Side-chain swaps in a minibinder against an NTF2-related export protein

The target is an NTF2-related export protein from Oikopleura dioica, and the sequence used may be a single domain of it. The site spans the target's N-terminal helix and the neighbouring strands, where acidic side chains lie among small polar and hydrophobic ones.

Target sequence: MNDKEFKERTEDAEQAAQQLCDSYYECLDKKRHQIHRMYAESSILIYDGKRLKSQDEIKKQLNEGDESNHRIETLDVQPVDDSMTDGKSSFLISAAGSVRFGTKSAIQKVFNHHFVVAKVDGHLKIISQTVRHFSEIERRR

Starting binder: GRSVLELSDEEFAEAFERVIPLAERFLGPVRARMLRRALEAFRRRGHPPELRRIIRLEVANVMLRIYARFGHALTPEERRFLEERIAGLRSR

The two are predicted to dock like this:
Amino acid sequence: MNDKEFKERTEDAEQAAQQLCDSYYECLDKKRHQIHRMYAESSILIYDGKRLKSQDEIKKQLNEGDESNHRIETLDVQPVDDSMTDGKSSFLISAAGSVRFGTKSAIQKVFNHHFVVAKVDGHLKIISQTVRHFSEIERRR
Amino acid sequence: GRSVLELSDEEFAEAFERVIPLAERFLGPVRARMLRRALEAFRRRGHPPELRRIIRLEVANVMLRIYARFGHALTPEERRFLEERIAGLRSR
Repeated sequence: MNDKEFKERTEDAEQAAQQLCDSYYECLDKKRHQIHRMYAESSILIYDGKRLKSQDEIKKQLNEGDESNHRIETLDVQPVDDSMTDGKSSFLISAAGSVRFGTKSAIQKVFNHHFVVAKVDGHLKIISQTVRHFSEIERRR
Repeated sequence: GRSVLELSDEEFAEAFERVIPLAERFLGPVRARMLRRALEAFRRRGHPPELRRIIRLEVANVMLRIYARFGHALTPEERRFLEERIAGLRSR
């Protein structure tokens, strides 16, 4: 792959990842009852160490959580070399930032979410995901 | 050698500033925009250590990708800059 092709493919992956993450957190924060649609039927989510296997388990876990407001502070994407795949696009995303839980509480955590994304029936879907939250000290140090 | 993971916050922010135009040139304006947002986040006071470390790792990964894929197109000064900041990180 020449440099121009690599840059174009990288830019495409960056744009797709940004769009997917914007949609994901908008859905998670404001339309959570539909969040399961961003996953494939057999997707795996590891939520703070808890393994969830299937779209139904993921839906239950995420819908049982408090309301959230995510702010993405950094986003890294690595396209998977698909020269050996039959037209599939896939990539790895690391999104990190802060999330506020609850409507009136100032409980704020650092999140780091990792996504494996691939096309399923013409749509980008989250195939697997790891979700980690870190306690944040409420006052400055 | 001190990699980007070992720099002071001030030294890291200076290195980060120098990476952004390289990222725009080699990876495109979307990547550069996301890096600028991450730098603004890094400079905000009161950041927890985990977020600062995550940001440092992301910048280290950007440096590694540019060096590995576009080393042939770097000026001598750009090459020295990246080599210094990724020393000890390249061996894998």

The binder has 92 residues and meets the site with three helices and their loops. Each variant is built on the current lead, which is the starting design until another outranks it. All structures and effects here are computed from models of the interface, and none is measured.

The binder with R45Q/P48F should bind about as avidly as the current lead. Both swaps sit in the loop before the binder's third helix. Position 45 has no lasting contact with either side chain. F48 keeps the proline's contacts with target V110 and E136 and also reaches target Q108, so there seems to be room for a ring but little reward. The lead is unchanged.

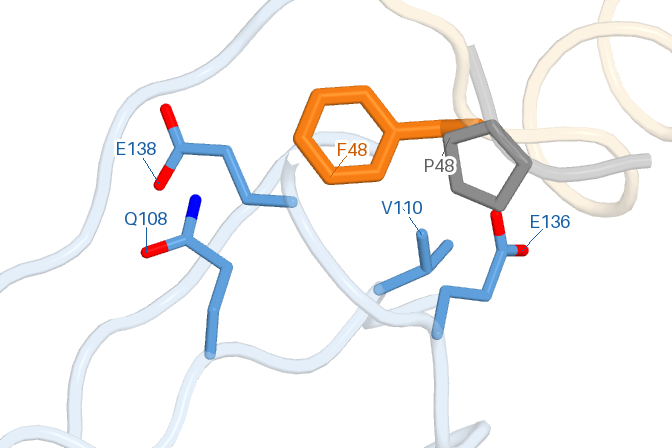
P48F near target Q108, V110, E136 and E138, with the old side chain gray, the new one orange and target residues blue. Each close-up shows one of several predicted models, with close polar atoms joined by dashes; the text counts only contacts that most of the models share.

The predicted affinity of the R37K/R44I variant comes out roughly even. In the binder's second helix, R37 hydrogen-bonds to the backbone of target I72, whereas K37 only grazes target E73. In the following loop, isoleucine gives up R44's salt bridge to that glutamate. Neither polar link appears essential, and the lead stays.

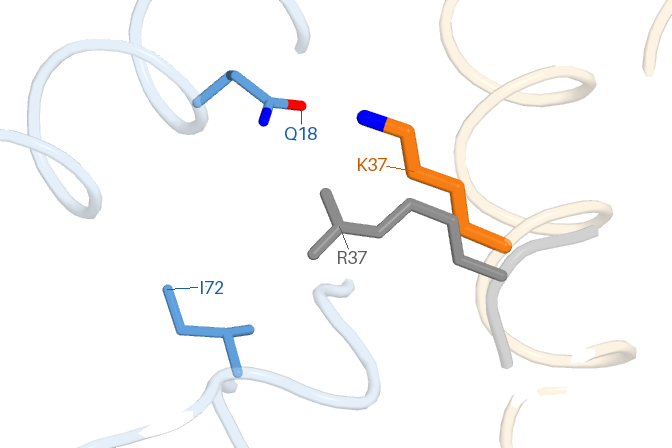
R37K beside target Q18 and I72.

The binder carrying R25A/H72R shows a loss of predicted affinity. Position 25, in the first helix, bonds to target K7 through its backbone, which alanine does too. In the third helix, H72 hydrogen-bonds to target D3, but arginine finds no stable partner despite its complementary charge. That is the visible loss, though a cost from A25 cannot be excluded.

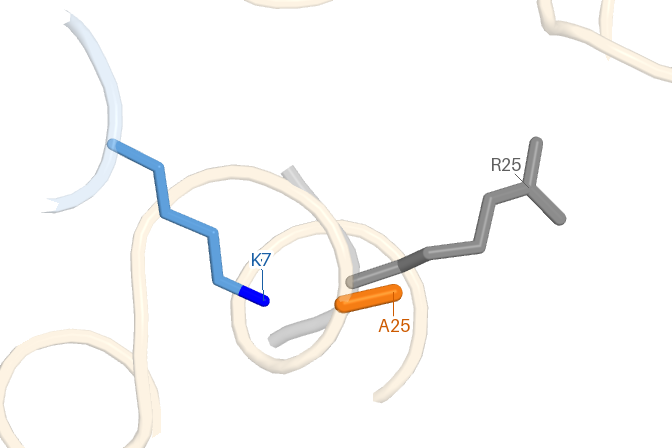
R25A next to target K7.

Once R31Q/F70Y is made, the modelled interaction is severely undermined, and the binder can no longer be placed reliably. In the lead, R31 of the second helix forms salt bridges with target E14 and D76 and bonds to the backbone of target L75. F70, in the third helix, rests against target D3 and F6. Glutamine removes a charge suited to an acidic patch and tyrosine adds a hydroxyl to a packed ring, so either could be responsible.

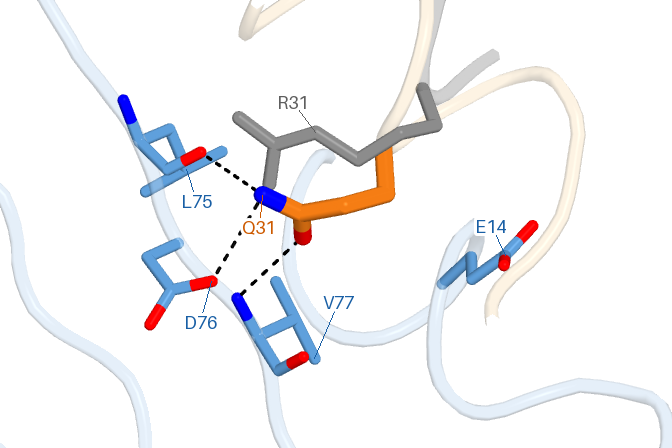
R31Q among target E14, L75, D76 and V77.

If L27M/A41L were made, binding would probably be badly compromised. The lead's L27, in the first helix, lies against target T10, and A41, in the second, against target E73. The variant has no dependable bound arrangement to inspect. Leucine may be too long for the alanine's space, or flexible methionine may fit less well than leucine at 27.

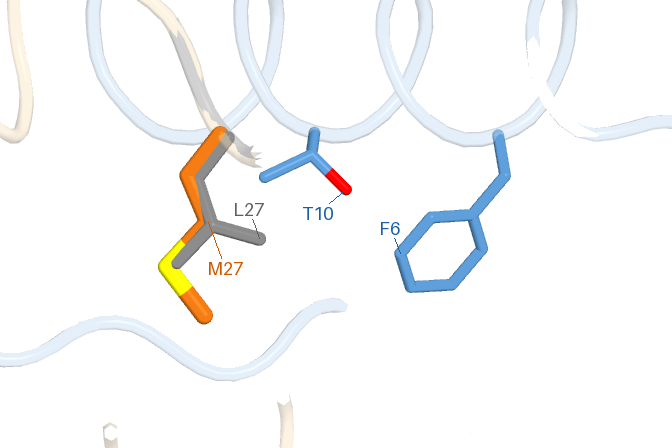
L27M, overlaid on the lead's pose, with target F6 and T10.

The L51F/R65E change is predicted to hurt greatly, leaving the binder's position uncertain. Both residues are in its third helix. L51 nestles among target E73, A96 and V110, where a rigid ring could be crowded. R65 forms a salt bridge with target D76 and bonds to the backbone of target V77. Glutamate can make neither interaction and would be expected to repel the aspartate.

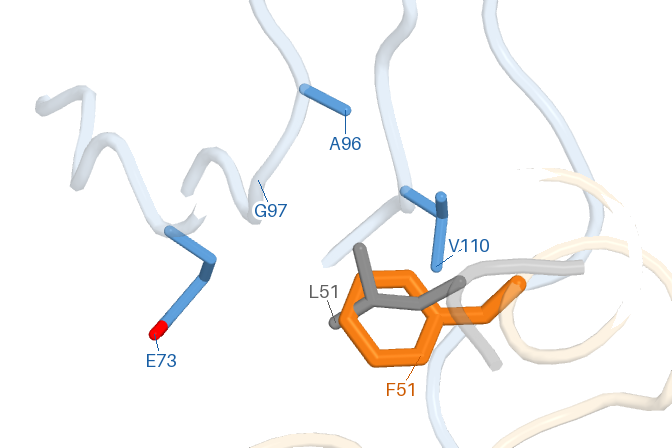
L51F among target E73, A96, G97 and V110.

The binder with A38Y/R65A should bind far less avidly than the current lead, and its placement is again unreliable. A38, in the second helix, sits against target T74, probably with little room for tyrosine. Alanine at 65 brings no repulsion, but it still removes the arginine's links to target D76 and V77. Crowding and lost polar contacts cannot be separated here.

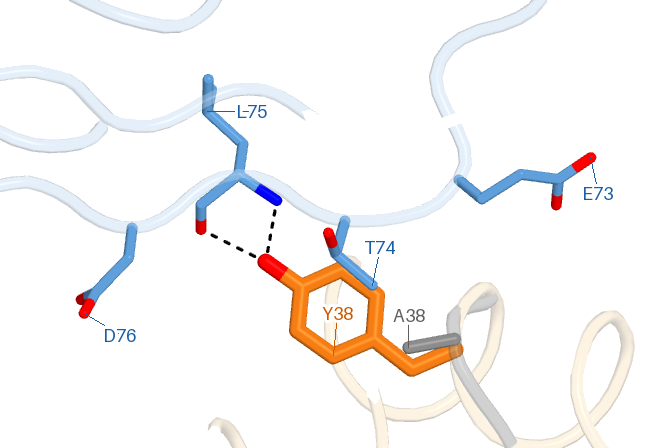
A38Y with target E73, T74, L75 and D76.

The computed affinity of the E50K/R65E variant comes out far behind, with no trustworthy model of the complex. The lead's E50, early in the third helix, leans on target F134. Reversing its charge evidently does not offset an acid at 65, where the lead pairs with target D76. The recurrence of position 65 casts suspicion on that swap, while the effect of K50 alone is unknown.

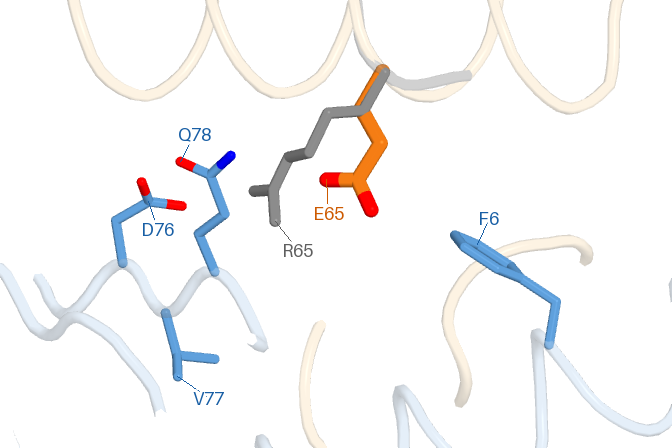
R65E, overlaid on the lead's pose, with target F6, D76, V77 and Q78.

The binder carrying V30A/F70Y shows a large loss of predicted affinity and no well-defined binding mode. V30, near the start of the second helix, covers target E11, E14 and Q15 and bonds to E11 through its backbone. Alanine could keep that bond but would cover less of the target helix. Tyrosine again brings a hydroxyl near target D3 and F6, and may share the blame.

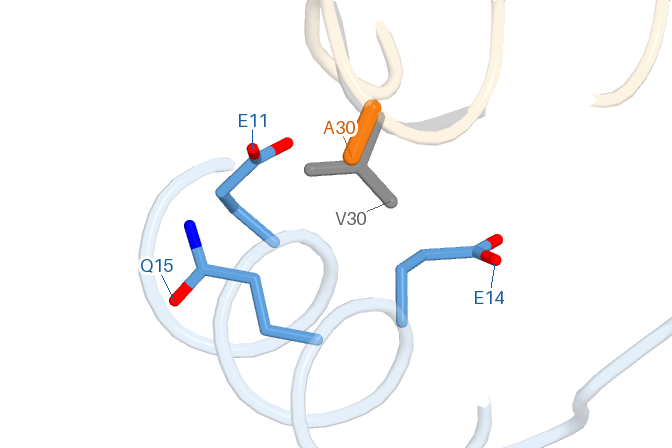
V30A, overlaid on the lead's pose, with target E11, E14 and Q15.

Once P29Y/H72Y is made, the modelled interaction is largely preserved. P29 rests against target E11 at the start of the binder's second helix, while Y29 bonds to it through the backbone, plausibly using the amide hydrogen that proline lacks. Y72 retains the histidine's hydrogen bond to target D3. Small gains near target S135 and I137 bring no clear advantage, so the lead stays.

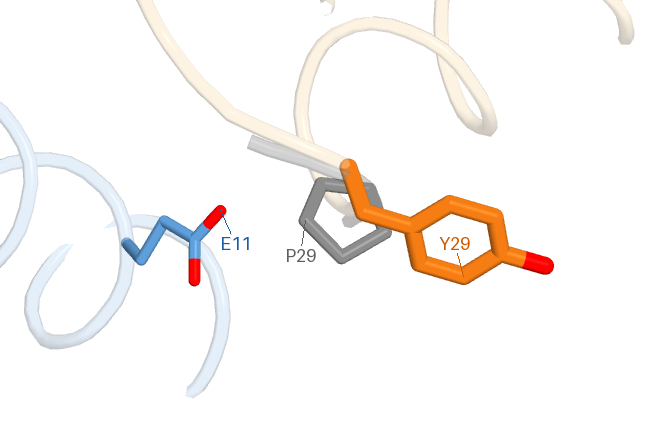
P29Y beside target E11.

If R31N/R37L were made, binding would probably be weakened. N31 still touches and hydrogen-bonds to target E14, but it loses the arginine's salt bridges and its reach to target L75 and D76. L37 drops the bond to target I72, and binder M34 and I54 lose contact with target Q18 and A96, respectively. The I72 bond seemed dispensable earlier, so the short, neutral residue at 31 is the likelier cause.

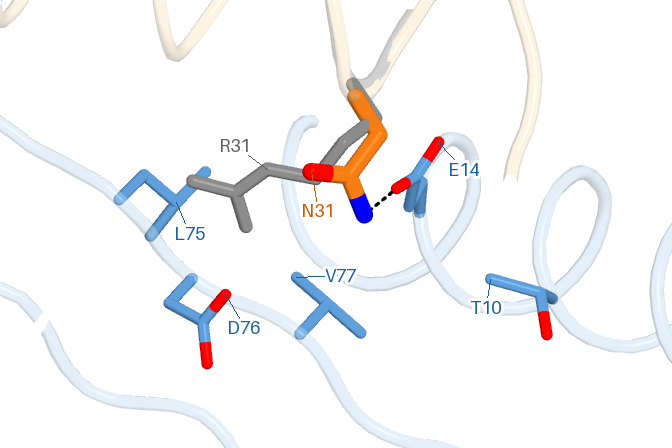
R31N with target T10, E14, L75, D76 and V77.

The G46S/F70H change is predicted to hurt severely, and the models give no convincing placement. G46 has no regular target contact, although serine could strain its loop. Histidine puts a smaller, polar ring where F70 meets target D3 and F6. Taken with the tyrosine variants, this suggests a preference for a nonpolar ring at 70, though each had a second swap.

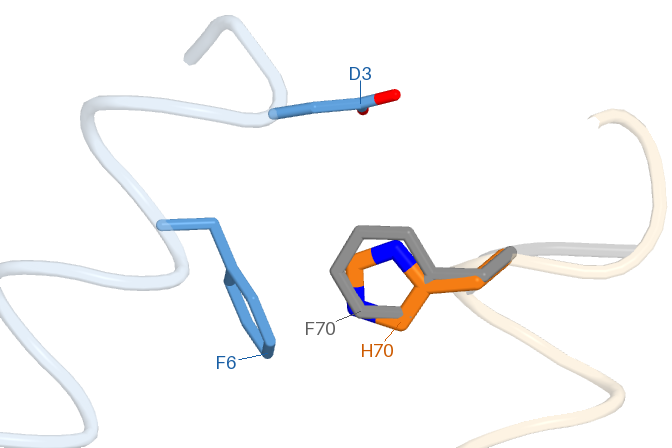
F70H, overlaid on the lead's pose, with target D3 and F6.

The binder with M34S/R65N should bind much less avidly than the current lead. In the second helix, S34 trades methionine's contact with target Q18 for a hydrogen bond to the backbone of target L75. N65 merely brushes target Q78, losing the links to target D76 and V77. Binder H72 also lets go of target D3, and binder E50 comes close to the like charge of target E136. The new bond apparently cannot repay these costs.

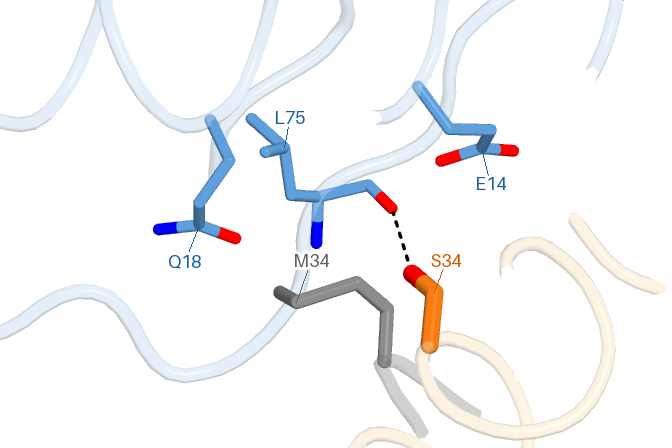
M34S with target E14, Q18 and L75.

The predicted affinity of the R31E/H72F variant comes out far behind, and its bound geometry is unresolved. In the lead's arrangement, E31 would put a negative charge between target E14 and D76, turning attraction into likely repulsion. F72 also lacks the polar group that lets histidine or tyrosine bond to target D3.

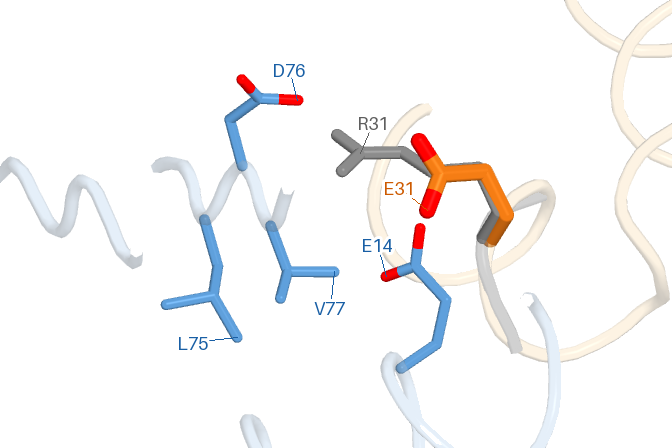
R31E, overlaid on the lead's pose, with target E14, L75, D76 and V77.

The binder carrying R44I/P48T shows a drop in predicted affinity. I44 again forfeits the salt bridge to target E73, while T48 touches target V110 and E136 just as proline does. Since R44I was tolerated alongside R37K, the contacts do not readily explain this result. Threonine may loosen the loop, or the swaps may be costly only together.

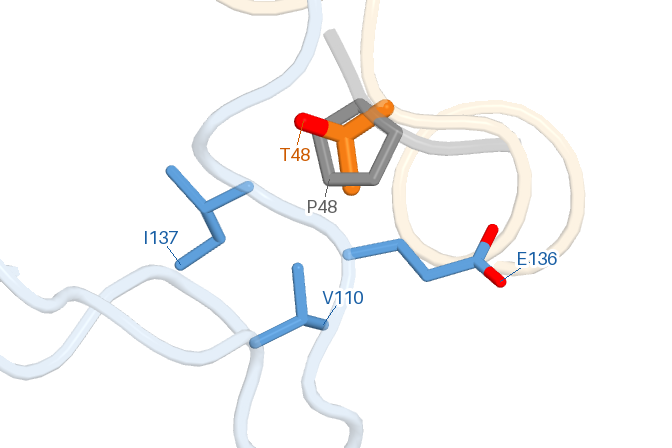
P48T near target V110, E136 and I137.

Once R31Q/R65K is made, the modelled interaction is greatly undermined. Q31 stays against target E14 and bonds to it through the backbone, but has no salt bridges. K65 keeps a positive charge yet makes only glancing contact with target D76 and V77. Neither position now pairs with D76, which may explain the size of the loss. At 65, charge alone does not seem to reproduce arginine's reach and bonding.

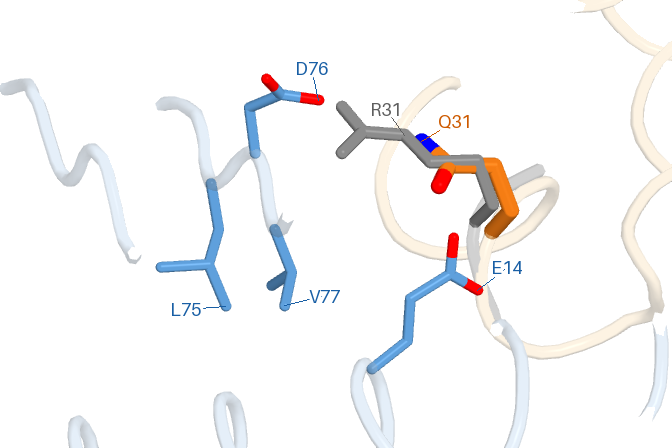
R31Q with target E14, L75, D76 and V77.

If R31K/E58Q were made, binding would probably be much improved. K31 keeps the salt bridges to target E14 and D76, and its backbone partner shifts from target L75 to V77. In the third helix, E58 lies against target T74 and D76 and bonds to target S94. Q58 keeps the S94 bond and adds bonds to T74 and the S94 backbone. An amide can donate as well as accept hydrogen bonds, and it removes a negative charge beside D76.

That chemistry is a plausible source of the gain, though neither swap is tested alone. Binder E50 and R65 also gain contact with target V110 and Q78, respectively, while contacts with target Q15 and Q18 and the H72 bond to target D3 lapse. Both swaps are carried forward in the new lead.

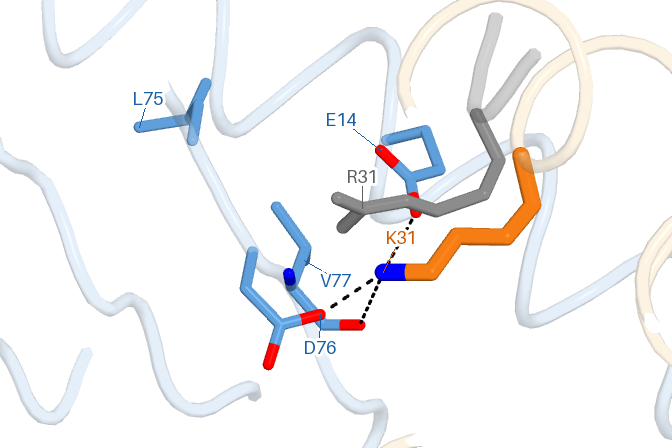
R31K among target E14, L75, D76 and V77.

The A41V/R69H change is predicted to help. In the current lead A41 only skims target E73 and T74, and valine settles against both. Its compact branch may fill a gap that leucine would overfill. In the third helix, H69 lies against target F6, giving up the arginine's salt bridge to target D3 and bond to the backbone of target M1. Binder P29 loses target E11, and R65 loses its bond to target V77. Closer packing may outweigh these losses, and both swaps join the lead.

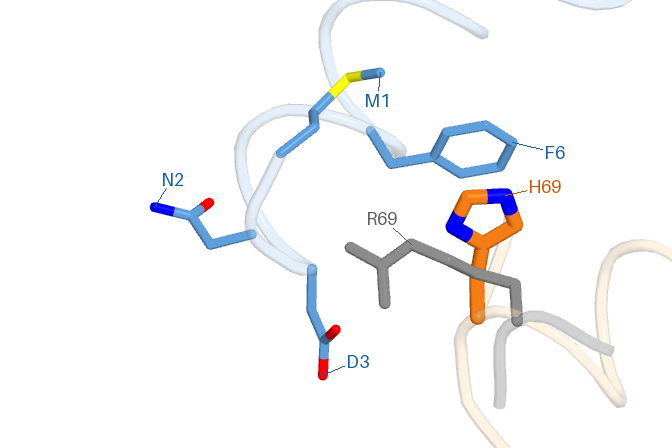
R69H with target M1, N2, D3 and F6.

The binder with G28K/V62H should bind far less avidly than the current lead, and it cannot be positioned with confidence. G28, between the first two helices, lightly touches target K7 and E11, and V62, in the third helix, does the same with target D76. Lysine could disturb a turn that suits glycine, while histidine could crowd the contacts around D76. Neither swap is kept.

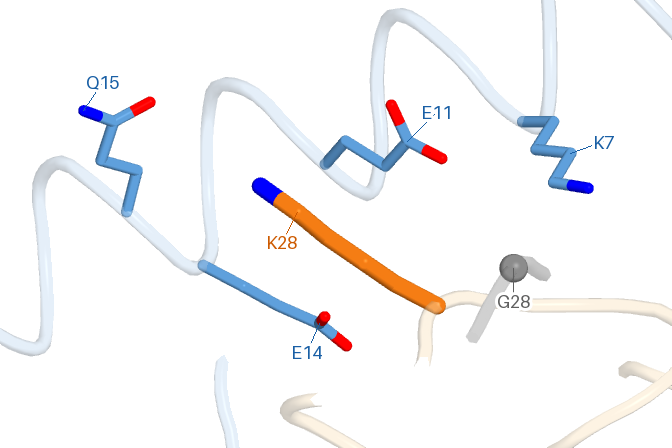
G28K with target K7, E11, E14 and Q15.

The best design overall is R31K/A41V/E58Q/R69H. It is predicted to bind far better than the starting binder, with a confidently modelled interface.

Final binder: GRSVLELSDEEFAEAFERVIPLAERFLGPVKARMLRRALEVFRRRGHPPELRRIIRLQVANVMLRIYAHFGHALTPEERRFLEERIAGLRSR

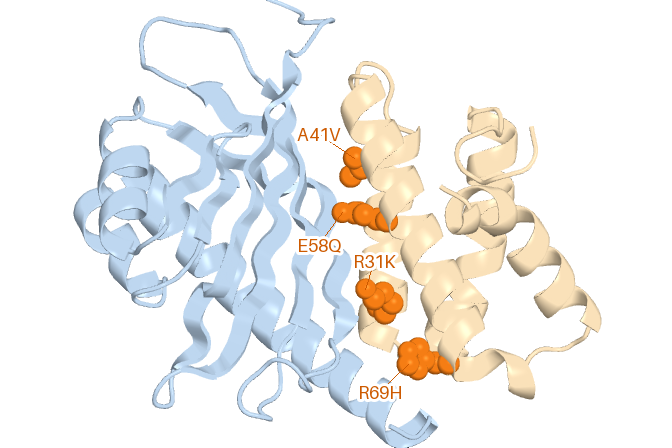
The whole final complex, with the target pale blue, the binder pale orange and side chains that differ from the start as orange spheres.

The predictions favor a binder organized around target D76. It needs a long, positive side chain at 31 to bridge target E14 and D76, with lysine in the best design, and arginine at 65 to pair with D76. Beside them, the models favor neutral glutamine at 58, bonding to target T74 and S94. Every variant that removes the positive charge at 31 or replaces R65 is predicted to bind worse, although all the swaps were tested in pairs.

Around this polar centre, the predictions favor alanine at 38 and valine at 41 over target T74 and E73, with L51, I54 and I55 covering the strands. Along the target helix, L27, H69 and F70 gather around target F6, and V30 covers target E14. At 72, histidine or tyrosine can bond to target D3, while positions 29, 37 and 45 appear more forgiving. The modelled results argue against acids facing D76, bulky residues at 38, 41, 51 or 62, more polar rings at 70, and lysine in place of the glycine at 28.